The starting design was a 66-residue minibinder that sat against a GOLD domain-containing protein from Rhabditomorpha, meeting the target's strands and loops with its first helix, its second strand and the loops nearby.

Target sequence: MNKSIEGHSLTKTATAGKLVWSYTTSGDVDFEIVRRDAGKEMAIWPKITVTSLKLPEYGNKMVTPGEYILKFTNPTNTWFPAKVNCAAEVFNV

Starting binder: QRFRPYTFKGKAPKDDTDKINALIAEFSAEAIRRAEADGLSADFPPRAIEYDDDTDTLRVTFLVPV

This is the structural model for those sequences.
């Protein structure tokens, strides 16, 4: 039985600001950030394969108004699900 | 807690996932080697990732406890 691990965090901002995030994962995940506009997604961050971490991974990026999705997907069709805990927020600057 | 930073930069388009991941792996290996040469432990150090869209530059800073 194939299992796909997928998590996401949706953040919306009406003003330009700094998108700040942190996450932990119990296993390997692909991490990416997209901007969603009228159902279309545009990558705003390089897609990175993250190996299981002892400590939170964090980052930030200046963003324009819009909807942003932090996506966590299974990089391979592994059987063991990964758990992702993610926090994201846009701070006005 | 004090940290010694080890910073690495490389150019790759953000949609070139294989190149991005290869750069991160190379940077991680070099950070471990340098930290061990400095007498420090680099067991999964925290890292900060930055990407500059204007220059297609990936910058990774590893924070190794001292």

All structures and outcomes here came from a structure prediction model rather than from measurement, and real binding may differ.

On the binder's helix, Thr17, Ile20 and Ile24 lay against target Lys47, Pro46 and Ile48 respectively, while Asn21 hydrogen-bonded to target Thr49. Along the binder's strand, Pro46 touched target Leu55, Arg47 formed a salt bridge with target Glu57, and Ile49 and Tyr51 covered a hydrophobic patch around target Trp45. From the binder's loops, Lys14 reached target Ala43, Ile44 and Pro46, Asp43 and Phe44 met target Lys54, and Asp53 paired with target Lys61. Every substitution was made in the binder, and each mutant was compared with the best design so far, called the reference.

The first mutant, R47E, reversed the charge of the arginine that lay against target Glu57. Predicted affinity decreased sharply, and the model could not place the binder with confidence. A favorable ion pair had probably given way to repulsion between carboxylates.

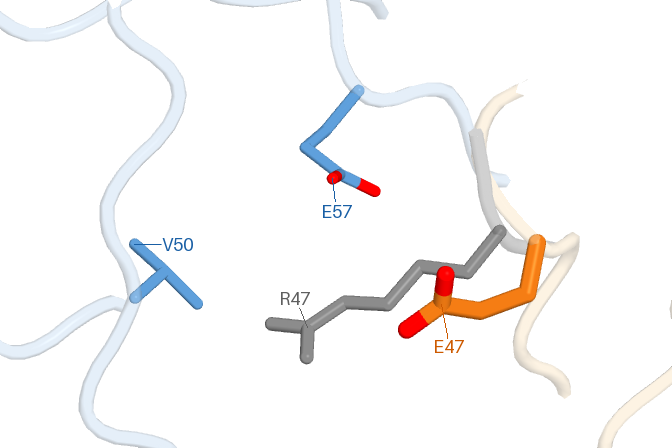
R47E is shown near target Val50 and Glu57, with the old side chain gray, the new one orange and target residues blue. Each close-up shows one of several predicted models, with close polar atoms joined by dashes; the text follows the consensus of the predictions, so the two can differ.

P45G replaced a proline in the second strand that had no consistent contact with the target. The modelled interaction got stronger, and this mutant became the reference. Gly45 only grazed target Leu55, but binder Pro46 now rested on target Tyr58, and binder Arg47 gained a backbone hydrogen bond to that tyrosine. Removing the rigid ring may have let the strand settle into better pairing with the target's strand.

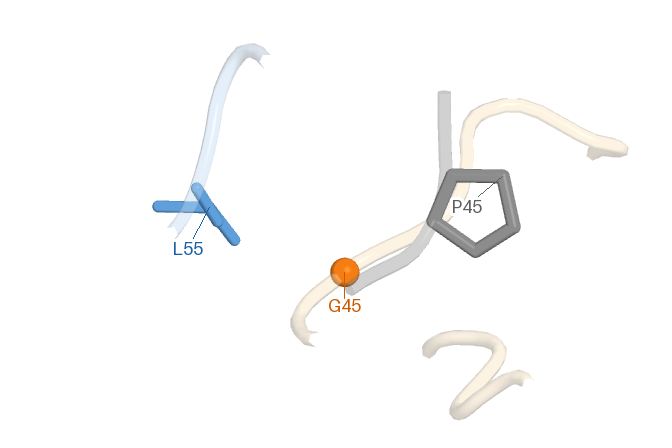
P45G is shown beside target Leu55, with the old binder laid onto the new pose.

K14W+G45F put aromatic rings in place of the loop lysine, which touched target Pro46 and hydrogen-bonded to the Ala43 backbone, and the glycine next to target Leu55. The mutant ranked lower. Trp14 spread over target Ala43 through Pro46 without that hydrogen bond, Phe45 hardly reached Leu55, and binder Thr17 gained a hydrogen bond to the backbone of target Lys47. Either the lost lysine or the lost flexibility of glycine could have outweighed the added contact.

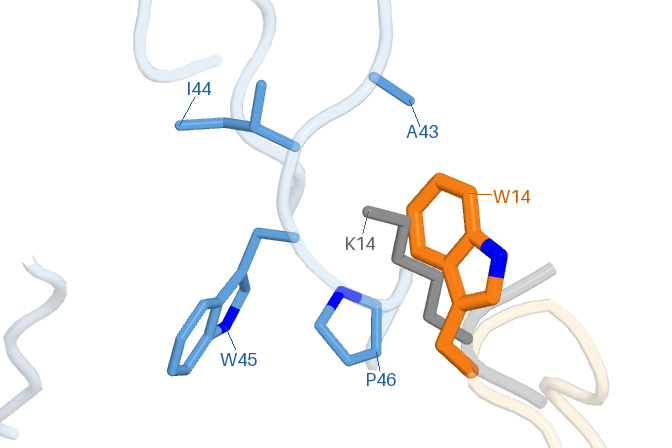
K14W is shown with target Ala43, Ile44, Trp45 and Pro46.

D43K+R47L changed a loop aspartate, by then without a lasting contact, and the arginine that paired with target Glu57 and bonded through its backbone to target Pro56 and Tyr58. Together they were expected to hurt. Leu47 still touched Glu57 and kept the backbone bond to Tyr58, but lost the salt bridge and the bond to Pro56. Lys43 found no partner, binder Ile20 gained contact with target Ile48, and binder Ile49 lost contact with Glu57. The missing arginine seemed the likelier cause, though neither substitution was tested alone.

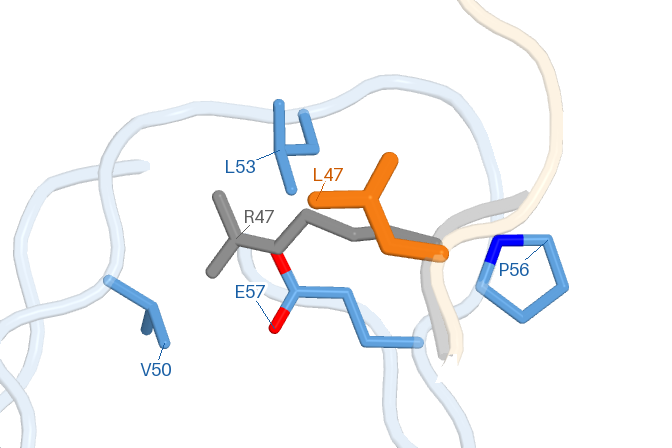
R47L is shown among target Val50, Leu53, Pro56 and Glu57.

N21Y replaced the helix asparagine that hydrogen-bonded to both the backbone and the side chain of target Thr49. By the model, this mutant was far less likely to bind, and no reliable pose emerged. A bulky phenol presumably could not reproduce the short-range bonding of the small amide.

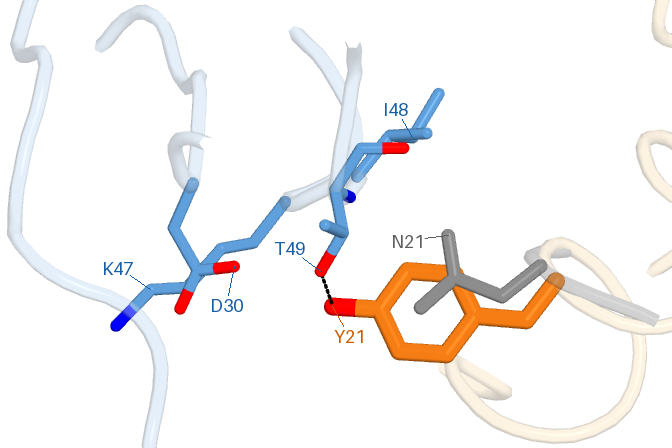
N21Y is shown with target Asp30, Lys47, Ile48 and Thr49.

T17E+N21W altered that same partner of target Thr49, along with the threonine a turn earlier that leaned on target Lys47. The modelled interaction became much weaker, leaving the binder's position uncertain. Glutamate might in principle have paired with the lysine, but its own effect could not be read. As with tyrosine, a large ring at position 21 was a plausible cause.

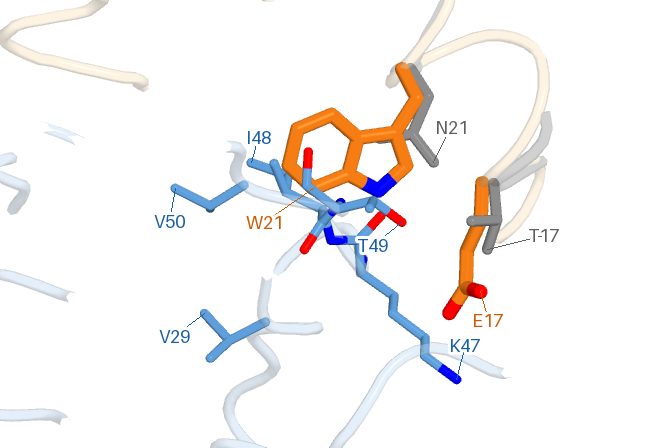
T17E+N21W is laid onto the earlier pose, near target Val29, Lys47, Ile48, Thr49 and Val50.

E50D shortened a strand glutamate that only brushed target Trp45. Predicted affinity stayed about level, so the reference was kept. Asp50 lightly touched target Trp45 and Asn60, and retaining the charge at this marginal site apparently disturbed little.

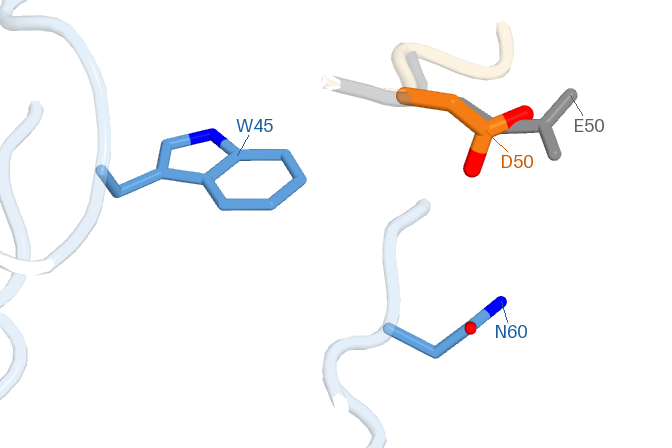
E50D is shown beside target Trp45 and Asn60.

R47N exchanged the arginine that engaged target Pro56, Glu57 and Tyr58 for a short, neutral amide. It ranked far lower and gave no trustworthy pose. Asparagine can form hydrogen bonds, but it likely lacked the reach and charge that suited Glu57.

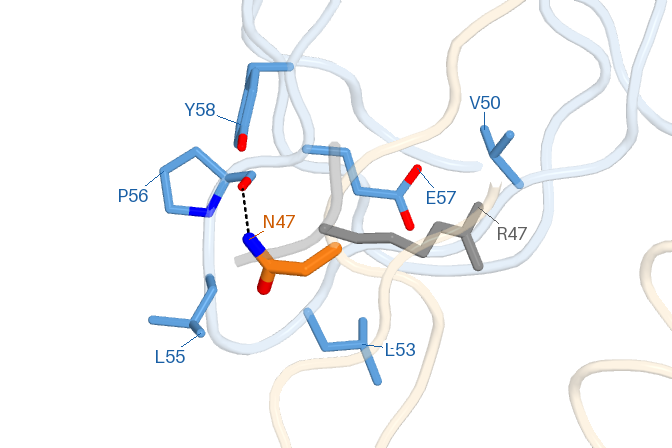
R47N is shown with target Val50, Leu53, Leu55, Pro56, Glu57 and Tyr58.

R47H placed an imidazole at the same site, opposite target Glu57. Predicted affinity fell steeply, and the docking was again uncertain. Histidine is shorter than arginine and mostly uncharged at neutral pH, so it was probably a poor partner for the glutamate.

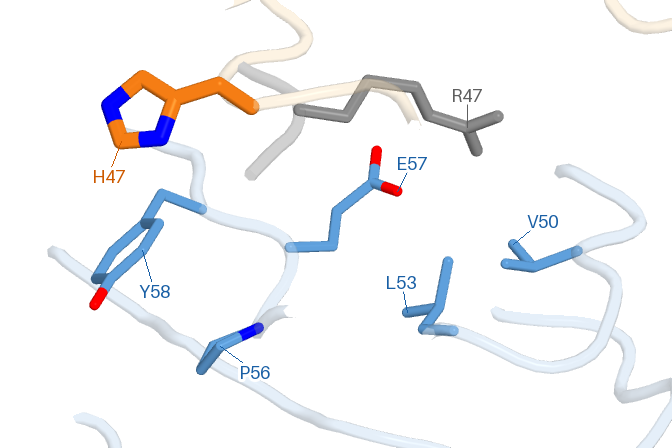
R47H is shown with target Val50, Leu53, Pro56, Glu57 and Tyr58.

A48S added a hydroxyl to a strand alanine in faint contact with target Tyr58. It was expected neither to help nor to hurt, and was not retained. Ser48 touched the tyrosine just as lightly, suggesting that the hydroxyl had found no useful role.

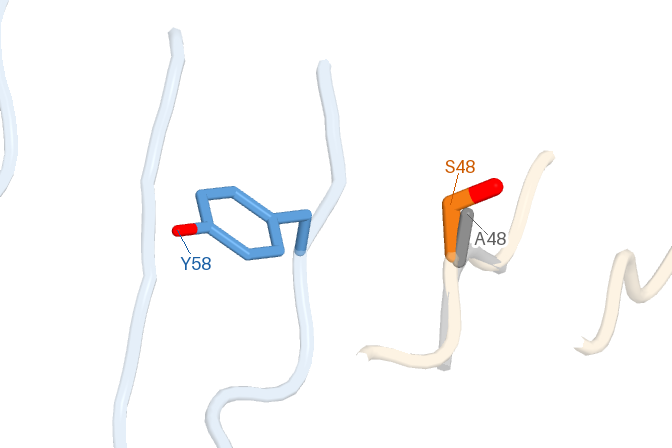
A48S is shown next to target Tyr58.

R47F+E50A removed charges from the binder's strand: the arginine paired with target Glu57 and the glutamate at the edge of target Trp45. Binding became far less likely by the model, which settled on no convincing arrangement. The earlier arginine substitutions pointed to Phe47, although a cost from Ala50 could not be excluded.

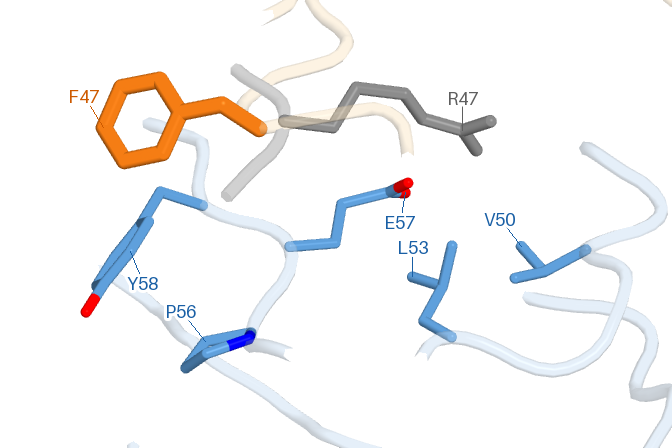
R47F is laid onto the earlier pose, among target Val50, Leu53, Pro56, Glu57 and Tyr58.

E50T put a neutral, branched residue in place of the glutamate that skimmed target Trp45. The modelled interaction weakened. Thr50 made similarly slight contact, and binder Lys14 now also lay against Trp45, so the contacts did not explain the decline. Since aspartate had been tolerated, negative charge may have been useful here.

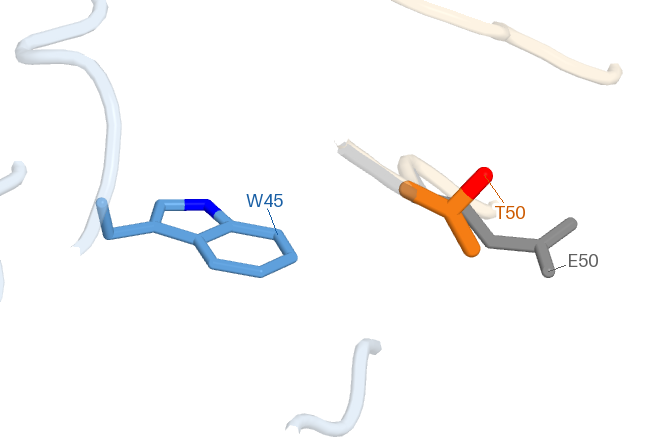
E50T is shown beside target Trp45.

P46A replaced the binder's strand proline that rested on target Tyr58. Predicted affinity increased, and the substitution joined P45G in the reference. Ala46 kept the same contact, and no new ones accounted for the gain. Alanine may simply have adopted the strand's geometry more easily than proline.

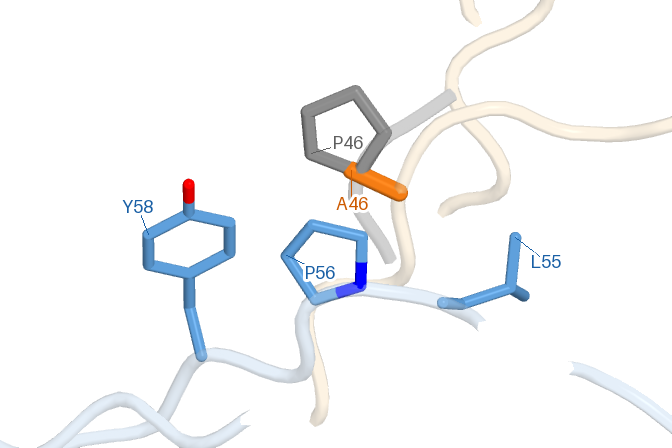
P46A is shown with target Leu55, Pro56 and Tyr58.

K14R+R47E changed the loop lysine lying on target Pro46 and the arginine salt-bridged to target Glu57. The mutant ranked far below the reference, with no dependable pose. This matched R47E alone, so charge repulsion was the probable reason, and little could be learned about Arg14.

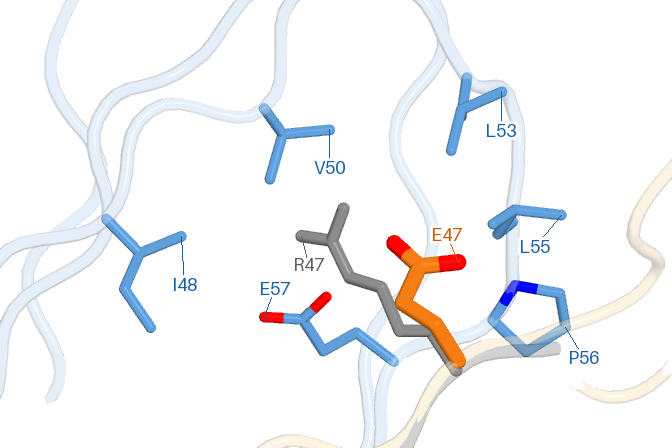
R47E is laid onto the earlier pose, near target Ile48, Val50, Leu53, Leu55, Pro56 and Glu57.

I24L+A42P swapped the helix isoleucine against target Ile48 for its isomer, and put proline at a loop site with no regular target contact. The modelled interaction strengthened, and both were carried into the new reference. Leu24 still met Ile48, while Pro42 stayed out of contact. Binder Arg47 now lay against target Glu57 as well as pairing with it, and binder Ile49 lost touch with target Ile48 and Glu57. Leucine's preference for helices or a stiffer loop could have helped, but their shares could not be separated.

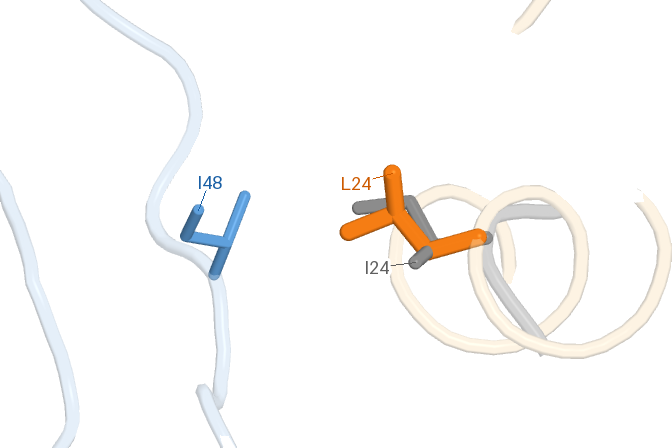
I24L is shown against target Ile48.

K14L+L63F replaced the lysine now resting on target Trp45 and Pro46, and a third-strand leucine that made no stable target contact. Predicted affinity decreased. Leu14 covered target Ala43 through Pro46, whereas Phe63 did not engage the target. As with tryptophan, broader hydrophobic contact at position 14 came with a poorer result, although a second substitution clouded both cases.

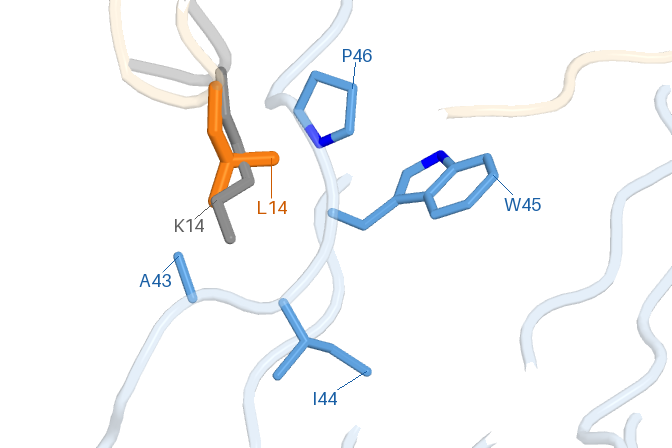
K14L is shown with target Ala43, Ile44, Trp45 and Pro46.

I20V+A48L trimmed the helix isoleucine on target Pro46 and enlarged the alanine that grazed target Tyr58. The ranking was essentially unchanged, and the reference stood. Val20 retained its contact, Leu48 lay more fully on Tyr58, and binder Lys14 picked up target Ile44. Both substitutions may have been neutral, or a gain may have offset a loss.

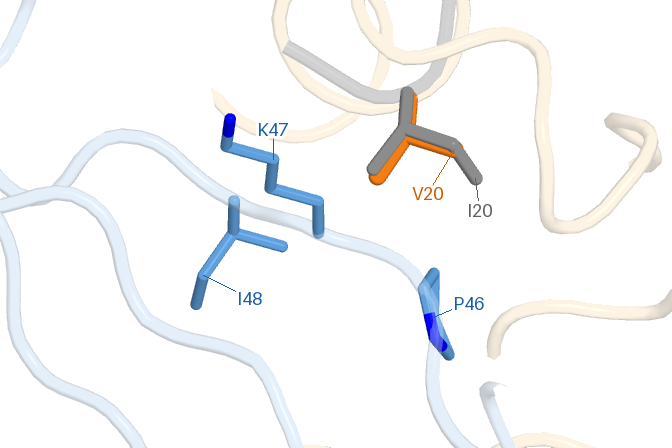
I20V is shown with target Pro46, Lys47 and Ile48.

The best design overall carried I24L+A42P+P45G+P46A. It ranked far higher than the start, and its interface was predicted with confidence.

Final binder: QRFRPYTFKGKAPKDDTDKINALLAEFSAEAIRRAEADGLSPDFGARAIEYDDDTDTLRVTFLVPV

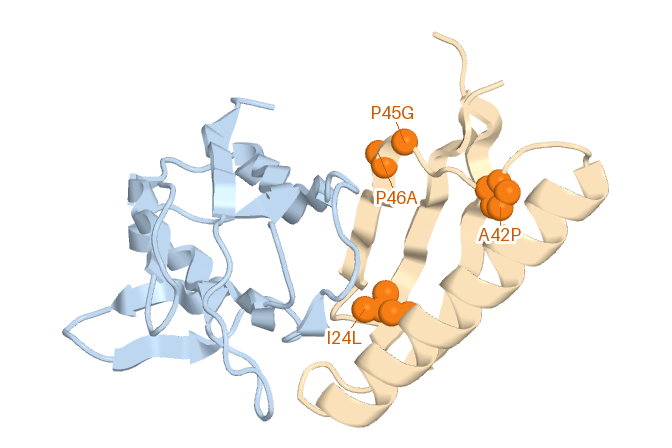
The final complex is shown with the target pale blue, the binder pale orange and the side chains that differ from the start as orange spheres.

For this target, the predictions favored a binder strand that paired with the backbone of target Pro56 and Tyr58 through positions 47 and 49, with arginine at 47 to meet target Glu57. Glycine at 45 and alanine at 46 each served better than proline. On the helix, they favored asparagine at 21 for hydrogen bonding to target Thr49, with aliphatic side chains at 20 and 24 over target Pro46 and Ile48. Binder Ile49 and Tyr51 on target Trp45, Phe44 on target Leu55 and Asp53 opposite target Lys61 also carried the modelled interface, though none was varied.

The model tolerated some variety at binder position 48, preferred an acidic residue at 50 and, less certainly, preferred lysine at 14. It argued most strongly against replacing Arg47 or putting a large aromatic ring at 21, and extra hydrophobic contact at 14 or 48 brought no predicted gain in the combinations tried.